The starting design is an antibody Fv set against a DUF370 domain-containing protein from Jeotgalibacillus. Every structure and outcome described here comes from computation, not measurement.

Target: MYVHIGEDAMVRMNDIVAIMDVQAADDSLIMEQFMKDNENGIVDLCQSACKSIVITDFKVYLSPLSSATLKKRAEKMSRPFGRK

Starting design: VH: EVQLVESGGGLVQPGGSLRLSCAASGFTFSEAYMNWVRQAPGKGLEWVGEIRTKTYSYTTHYAESVKGRFTISRDDSKNSLYLQMNSLKTEDTAVYYCARFRYLLAKIRGRKPKNDPWGQGTTVTVSS VL: DIVMTQTPLSLSVTPGQPASISCKSSQSLLSKINVNLLNWVLQKPGQSPQRLIYEASYRASGVPDRFSGSGSGTDFTLKISRVEAEDVGVYYCMQDYKLPTFGQGTKLEIK

Computed backbone of the complex, before any changes:
Amino acid sequence: MYVHIGEDAMVRMNDIVAIMDVQAADDSLIMEQFMKDNENGIVDLCQSACKSIVITDFKVYLSPLSSATLKKRAEKMSRPFGRK
Amino acid sequence: EVQLVESGGGLVQPGGSLRLSCAASGFTFSEAYMNWVRQAPGKGLEWVGEIRTKTYSYTTHYAESVKGRFTISRDDSKNSLYLQMNSLKTEDTAVYYCARFRYLLAKIRGRKPKNDPWGQGTTVTVSS
Amino acid sequence: DIVMTQTPLSLSVTPGQPASISCKSSQSLLSKINVNLLNWVLQKPGQSPQRLIYEASYRASGVPDRFSGSGSGTDFTLKISRVEAEDVGVYYCMQDYKLPTFGQGTKLEIK
Repeated sequence: MYVHIGEDAMVRMNDIVAIMDVQAADDSLIMEQFMKDNENGIVDLCQSACKSIVITDFKVYLSPLSSATLKKRAEKMSRPFGRK
Repeated sequence: EVQLVESGGGLVQPGGSLRLSCAASGFTFSEAYMNWVRQAPGKGLEWVGEIRTKTYSYTTHYAESVKGRFTISRDDSKNSLYLQMNSLKTEDTAVYYCARFRYLLAKIRGRKPKNDPWGQGTTVTVSS
Repeated sequence: DIVMTQTPLSLSVTPGQPASISCKSSQSLLSKINVNLLNWVLQKPGQSPQRLIYEASYRASGVPDRFSGSGSGTDFTLKISRVEAEDVGVYYCMQDYKLPTFGQGTKLEIK
């Protein structure tokens, strides 16, 4: 199952470790150092300000979509019944 | 309030050794990479080295001018950063600052970052 | 090491007039996510250094609008639109694209 996370990018749901809003990562020293140390593995999907950070097993994505939007997309893809 | 206080500076002869300390407060010291920066009299700023966190096995990096002579360490239980300086040279004469450098990225920030204070510095003089 | 070269090294400005400082790096500071890892740092007389600008053009908290940064890749500029007495000090560019290095500094004085 894949989730569209902005632009033409799709990620496998099983590869997603975490989805967070950029506001929740603000002032996090741990996130600052992680982002700096892993910059080569960052994929920027934003034309302007980013809304969420999607951490996967392979890459970190900066997404223009909110974490709520991405979670709703993932929920729709994984629902066994009652698709909307 | 973030505070950094350096100590341990003094007069030492060429070839000697000196150990500097930096006491940190007002932030979670164990989560921060820490840096040493120096400034020779009447000269500009020079980065000396960094030490990373326990998560990264306390790995260190040094400027070429001090590599092999200086060793950075930390004690997270004491919120303390150290610089062991060996085989000192007259060109090591400087004010030594400790600092927390923050990686600031506008794409993911909603607020302007606070300025992180540097310490006030401690003076090392290497002369015969 | 990435060499950072500032010009001028000294600048004497009449209050209210603009000032401009150039910084050139020996290699590009533009990251894979299209951010320039260039900082401007001010050391006022008798004080410890403080960051003014990050990512070439973004002001840190408490930094007045009269300070602006620009440039990309290897060529960067700090501008002060109207110099005030409190702006006296030494200005450094500093890269953190790799292990940090500083420019030589530009001493700003009031005429």

Residues are numbered sequentially along each chain, not by an antibody scheme, and HC and LC mark the heavy and light chains.

The long CDR-H3 supplies much of the interface. HC R100, R102 and Y103 lie along the helical stretch from target L29 to K36, while HC I108 rests against target V22 and L62. The loop's basic residues meet an acidic surface: HC R102, R109 and R111 pair among target D26, D27 and E32, and HC K107 pairs with target D44. Alongside, HC Y33 and R52 converge on target D37, and CDR-L1 covers target E39, N40, I42 and D44.

## Step 1: HC T53S

HC T53S, in CDR-H2, is predicted to destabilize the complex, so the starting design remains the running best. The threonine has no persistent contact with the target, and the serine variant cannot be placed reliably, so contacts do not explain the loss. The branched side chain may help shape the loop next to HC R52.

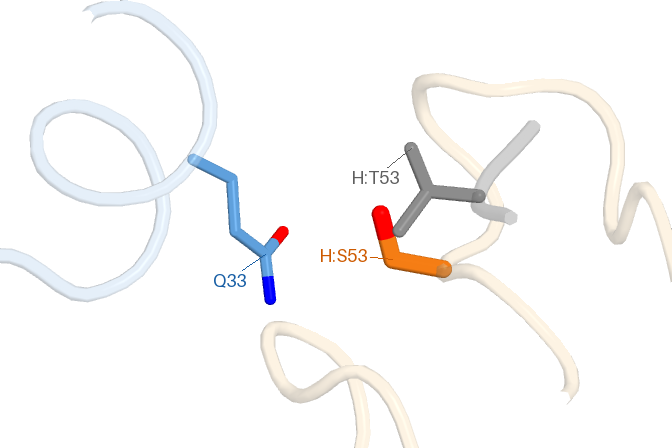
HC T53S near target Q33, with the old side chain in gray, the new one in orange and the target in blue. Dashes in these pictures mark polar contacts in a single prediction; the text counts only contacts that most of the models share.

## Step 2: HC K107L

With HC K107L in CDR-H3, binding is predicted to diminish, and the mutation is dropped. The lysine lies against target D44 and C50, forming a salt bridge to the first and a backbone hydrogen bond to the second. The variant has no dependable pose, but leucine presumably gives up the charge pair without supplying enough in return.

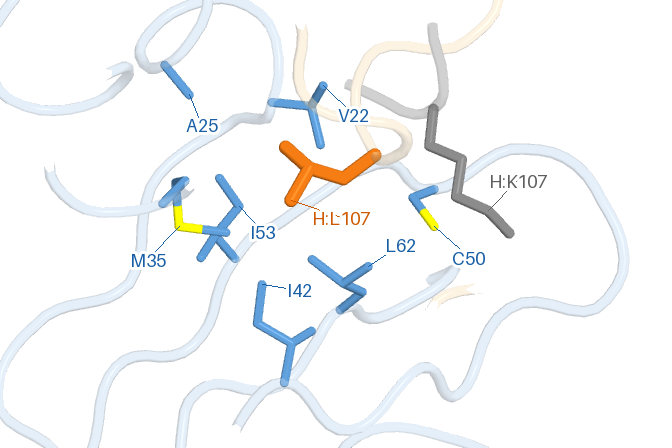
HC K107L with target V22, M35, I42, C50, I53 and L62.

## Step 3: HC R100K

The conservative CDR-H3 mutation HC R100K is predicted to diminish binding and is not kept. Arginine rests on target L29, whereas with lysine the antibody's position becomes uncertain. Both are cationic, so the difference probably lies in shape, with the flat guanidinium group fitting better than a flexible amine.

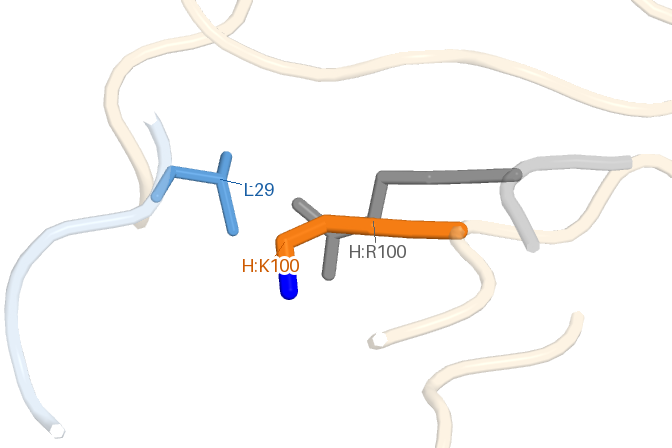
HC R100K beside target L29.

## Step 4: HC R102K

HC R102K, two residues along, is predicted to destabilize the complex, and arginine stays. It leans on target L29 and E32 and makes a salt bridge with the latter. Lysine could in principle keep that bridge, yet no convincing pose emerges. Arginine's longer reach and broader hydrogen-bonding head may be what lets it serve both target residues.

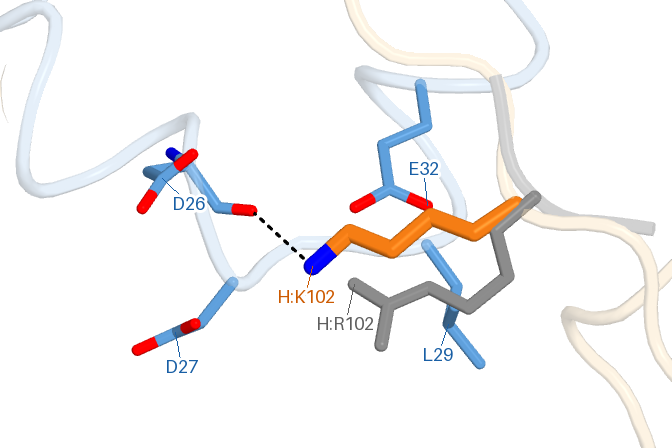
HC R102K with target D26, D27, L29 and E32.

## Step 5: HC Y33D

In CDR-H1, HC Y33D is predicted to diminish binding, leaving the running best unchanged. The tyrosine covers target Q33 and D37 and hydrogen bonds to D37. The variant's contacts cannot be read with confidence, but an aspartate here would bring a negative charge close to that carboxylate, a likely source of repulsion.

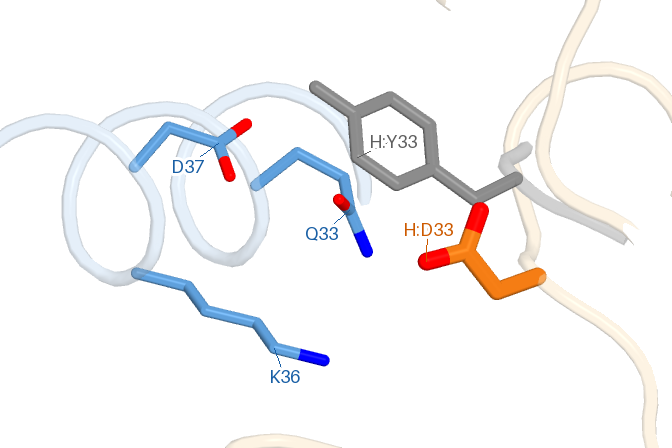
HC Y33D facing target Q33, K36 and D37.

## Step 6: HC Y103L, I108E and G110Y

Together, HC Y103L, I108E and G110Y are predicted to destabilize the complex severely, and all are discarded. Beforehand, HC Y103 lies across target E32, M35 and K36 and hydrogen bonds to E39, HC I108 contacts target V22 and L62, and HC G110 only grazes target Q23 and D26. The triple mutant has no reliable placement. A glutamate facing a hydrophobic patch is an obvious suspect, as is the lost aromatic ring, but their effects cannot be separated.

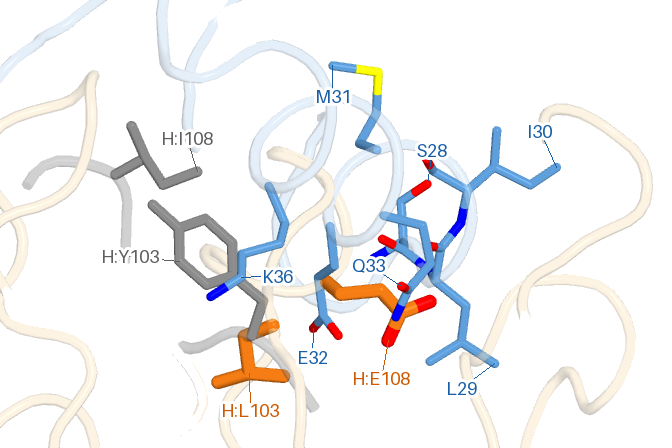
HC Y103L and I108E, overlaid on the earlier design's pose, with target L29, I30, E32, Q33 and K36.

## Step 7: HC R100H

HC R100H leaves predicted binding essentially unchanged, and the running best keeps its arginine. Histidine sits against target L29 just as arginine does. Set beside the lysine result, this suggests that a planar group matters more here than a positive charge.

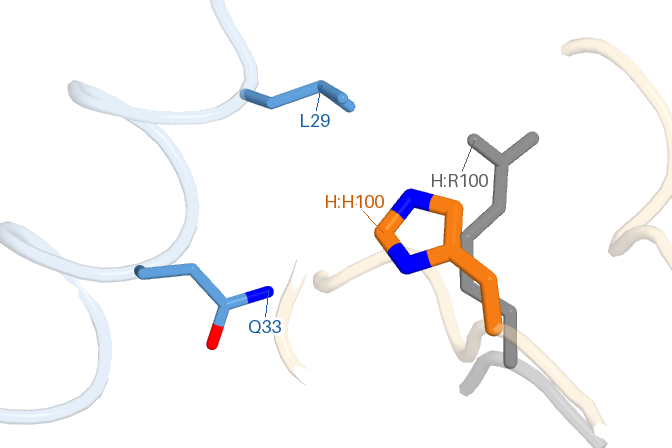
HC R100H with target L29 and Q33.

## Step 8: HC G110H

HC G110H, in CDR-H3, is predicted to boost binding and gives a new running best. Where glycine merely brushes target Q23 and D26, histidine lies against Q23 and hydrogen bonds to it, and a backbone hydrogen bond to D26 appears. A compact polar ring seems well suited to this polar spot, where glycine has no side chain to offer.

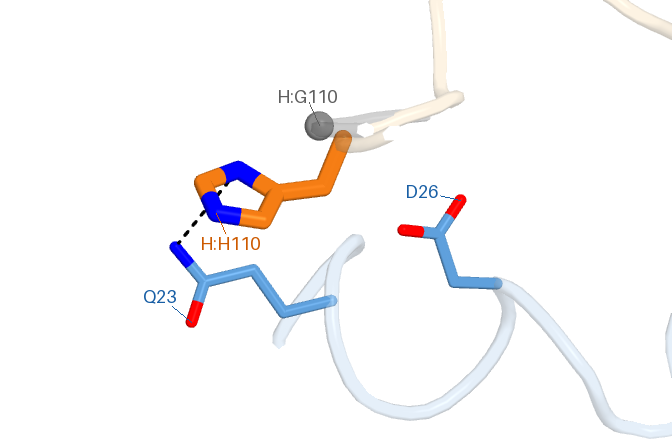
HC G110H beside target Q23 and D26.

## Step 9: HC Y33P, I108R and R111K

Combining HC Y33P, I108R and R111K is predicted to diminish binding sharply, so none is carried forward. In the running best, HC Y33 contacts and hydrogen bonds to target Q33 and D37, HC I108 sits on target V22 and L62, and HC R111 now only skims target D26 and D27. No trustworthy pose is available for the variant. Proline removes a backbone NH and may distort CDR-H1, while arginine brings charge to a nonpolar patch; either could contribute.

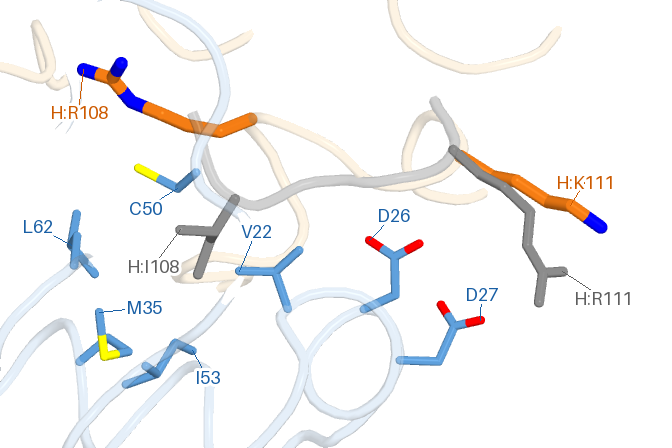
HC I108R and R111K, superimposed on the earlier design's pose, with target V22, D26, D27, M35 and L62.

## Step 10: HC R102Y, K107V and H110G

The CDR-H3 set HC R102Y, K107V and H110G is predicted to destabilize the complex greatly and is rejected. It removes the side chains behind the HC R102 salt bridge to target E32, the HC K107 bridge to target D44 and the HC H110 hydrogen bond to target Q23. The resulting pose is too uncertain to show any replacements, and the penalty may well be cumulative.

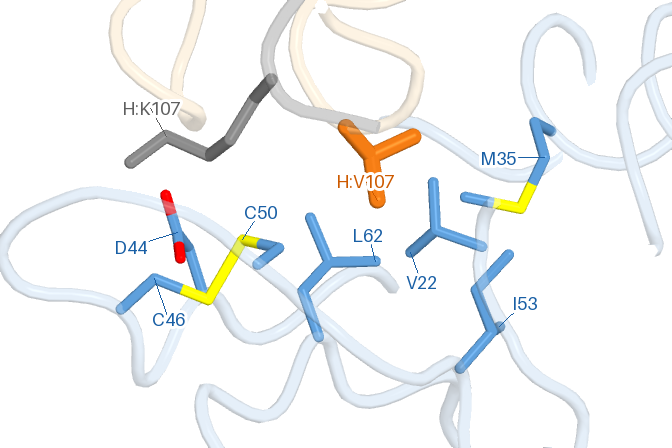
HC K107V with target V22, M35, D44, C46, C50 and L62.

## Step 11: LC L37Y

LC L37Y, in CDR-L1, is predicted to stabilize the complex and joins HC G110H in the running best. Leucine hardly reaches target E39, whereas tyrosine settles against both K36 and E39. The longer aromatic side chain probably fills a gap, offering a flat face to the aliphatic stems of these charged residues.

The neighbors adjust too. LC I33 gains contact with target E39, and HC Y103 trades target M35 for Q33 and adds a backbone hydrogen bond to E32. HC R109 loses a hydrogen bond to the backbone of target D26.

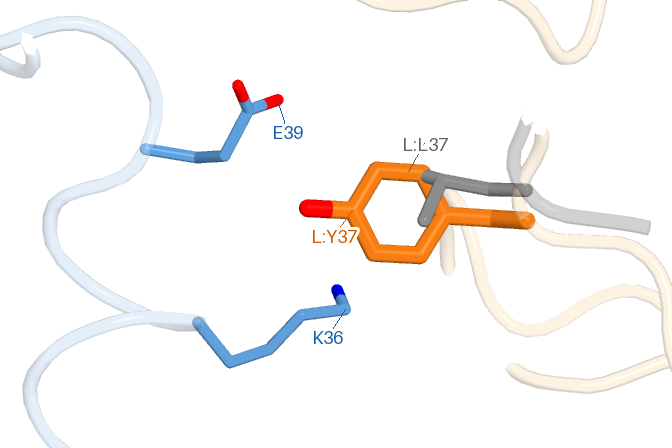
LC L37Y with target K36 and E39.

## Step 12: LC Y97L

Predicted stability is about the same with LC Y97L, which is not adopted. This CDR-L3 position makes a backbone hydrogen bond to target K36 with either residue. An interaction through the main chain would explain why the change of side chain matters so little.

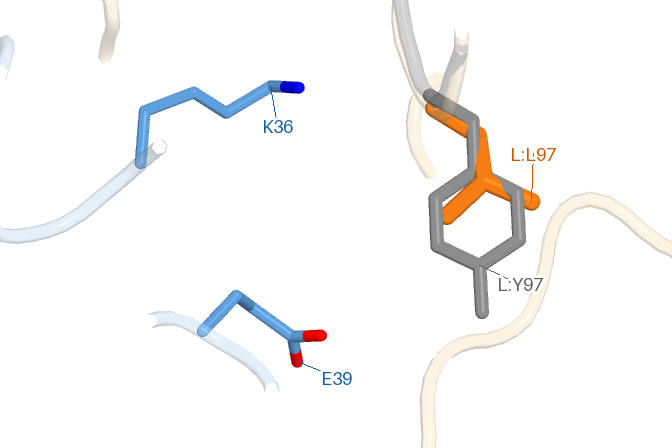
LC Y97L near target K36 and E39.

## Step 13: HC A32F

HC A32F, in CDR-H1, is predicted to diminish binding by a wide margin, and alanine is retained. Alanine makes only glancing contact with target L29 and Q33. Phenylalanine does engage L29, but HC R100 loses its own contact there, HC Y103 loses its backbone hydrogen bond to target E32, and HC I108 leaves target L62. New contacts from HC L105 to target E32 and M35 apparently fail to compensate. The ring seems to win its place by crowding CDR-H3.

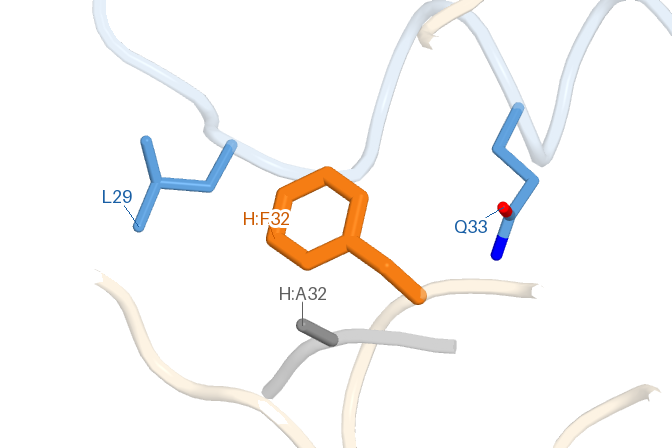
HC A32F with target L29 and Q33.

## Step 14: HC E31D

Shortening a CDR-H1 acid with HC E31D is predicted to be neutral, so the running best stands. Aspartate keeps the contact with target I30 and the backbone hydrogen bond to Q33, and also touches L29. With the charge and the existing contacts preserved, the extra contact appears to be worth little.

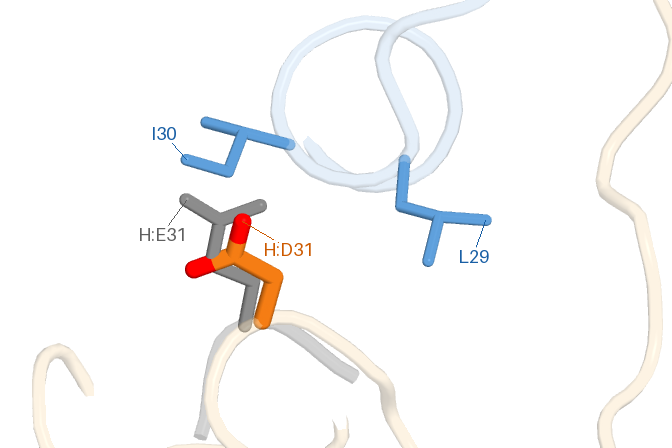
HC E31D beside target L29 and I30.

## Step 15: LC Y37T

LC Y37T is predicted to destabilize the complex, and tyrosine stays. Threonine gives up the packing against target K36 and E39 and finds no lasting contact of its own. Much of the rearrangement of step 11 also reverses: LC I33 leaves target E39, and HC Y103 returns from target Q33 to M35. This supports the idea that the position needs reach, since neither leucine nor threonine properly spans the gap.

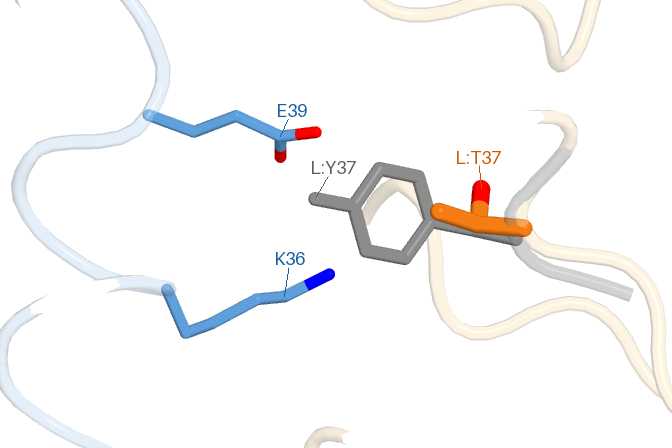
LC Y37T with target K36 and E39.

## Step 16: HC R52H

Binding is predicted to diminish with HC R52H in CDR-H2, and the mutation is set aside. Arginine forms a salt bridge with target D37, while histidine makes no consistent contact with the target. Being shorter and mostly uncharged, it is probably a poor partner for that carboxylate. The same substitution is tolerated at HC R100, where the contact is packing rather than a charge pair.

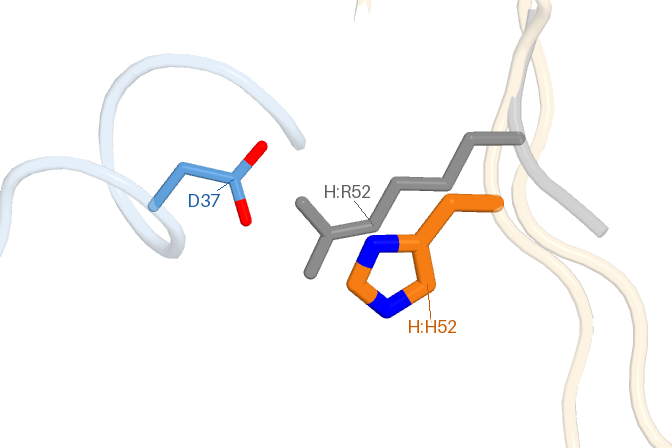
HC R52H facing target D37.

## Step 17: LC I33Y

LC I33Y, in CDR-L1, is predicted to destabilize the complex and is not kept. Isoleucine rests on target E39, I42 and D44. Tyrosine exchanges D44 for N40 and adds hydrogen bonds to the backbone of target N40 and I42. However, LC S31 loses its hydrogen bond to target E39, and HC H110 loses its backbone bond to target D26 while picking up V22. Accommodating the larger ring may cost more than its new bonds return.

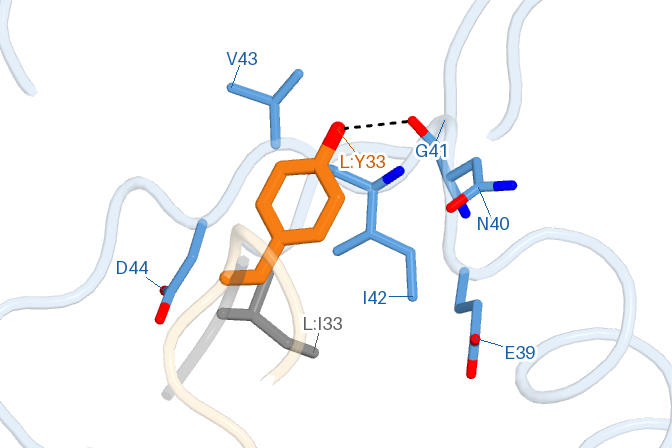
LC I33Y along the target segment from E39 to D44.

## Step 18: HC Y33T, K107Y and I108L

HC Y33T, K107Y and I108L are together predicted to boost binding, and this variant becomes the running best. The pose shifts. HC T33 gives up the tyrosine's contacts with target D37 and hydrogen bonds to target Q33. HC Y107 leaves the lysine's partners, target D44 and C50, to lie on M35, I42 and L62. HC L108 keeps target V22 and L62 and exchanges M35 for I53.

Elsewhere, HC R52 and Y56 close onto target Q33 as HC E31 and Y103 lose contacts with it. HC R102 regains target L29, and HC R109 loses its salt bridge to target D26.

A plausible reading is that CDR-H3 now covers the hydrophobic patch more fully. Lysine at HC position 107 is evidently replaceable in this setting, although leucine alone fares poorly there. None of the three mutations is tested singly, so the gain belongs to the combination.

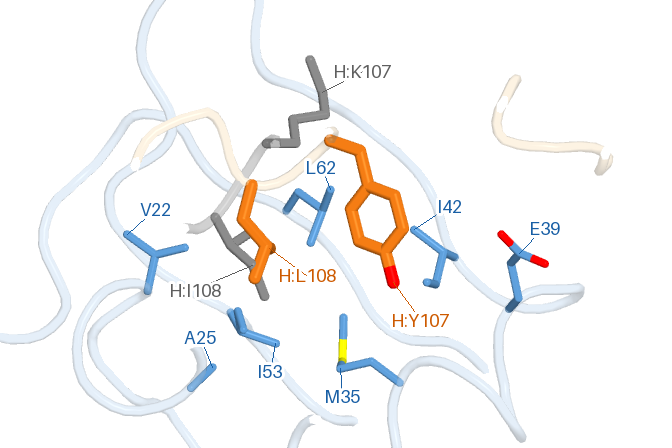
HC I108L and K107Y with target V22, M35, I42, I53 and L62.

## The final design and what the target favors

The best design overall is that of step 18, carrying HC Y33T, K107Y, I108L and G110H with LC L37Y. These are predicted to stabilize the complex greatly relative to the start, though confidence in the modeled interface is only moderate.

Final design: VH: EVQLVESGGGLVQPGGSLRLSCAASGFTFSEATMNWVRQAPGKGLEWVGEIRTKTYSYTTHYAESVKGRFTISRDDSKNSLYLQMNSLKTEDTAVYYCARFRYLLAYLRHRKPKNDPWGQGTTVTVSS VL: DIVMTQTPLSLSVTPGQPASISCKSSQSLLSKINVNYLNWVLQKPGQSPQRLIYEASYRASGVPDRFSGSGSGTDFTLKISRVEAEDVGVYYCMQDYKLPTFGQGTKLEIK

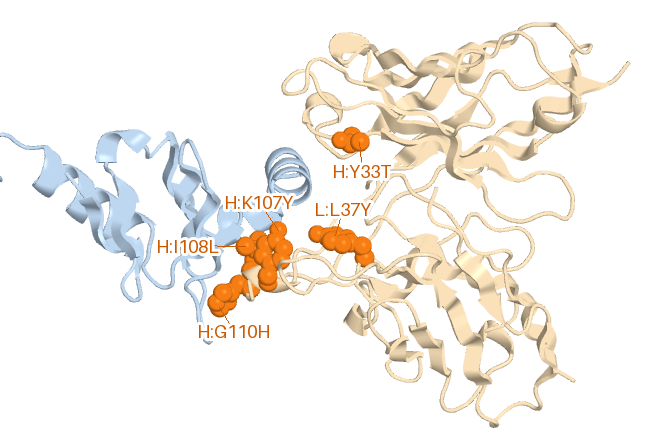
The whole final complex, with the target in pale blue, the binder in pale orange and the side chains that differ from the start as orange spheres.

The predictions favor a binder that covers the target's hydrophobic patch of V22, M35, I42, I53 and L62 with sizeable uncharged side chains. HC Y107 and L108 do this, flanked by HC L105 and LC I33. Histidine is preferred to glycine at HC position 110, although in the final pose it lies on target V22, so its earlier bond to Q23 may be dispensable.

Around the patch, the target's acids call for long basic side chains. HC R52 pairs with target D37 and HC R102 with target E32, and arginine outperforms the substitute tried alone at each. In the final model HC R109 takes over target D44, and HC K114 pairs with target D26 and E32, though neither position is tested by mutation. Along the helix, the predictions favor an aromatic residue with reach at LC position 37, against target K36 and E39, while HC T33 and Y56 attend to target Q33 and HC Y103 lies on K36.

They disfavor added bulk at HC position 32 and LC position 33, an acid at HC position 33, and even the mild-looking HC T53S and R100K. Charge at HC position 108 also looks best avoided, though it appears only in combinations. A new contact seems to help against this target only when it outweighs what the neighboring loops give up to make room for it.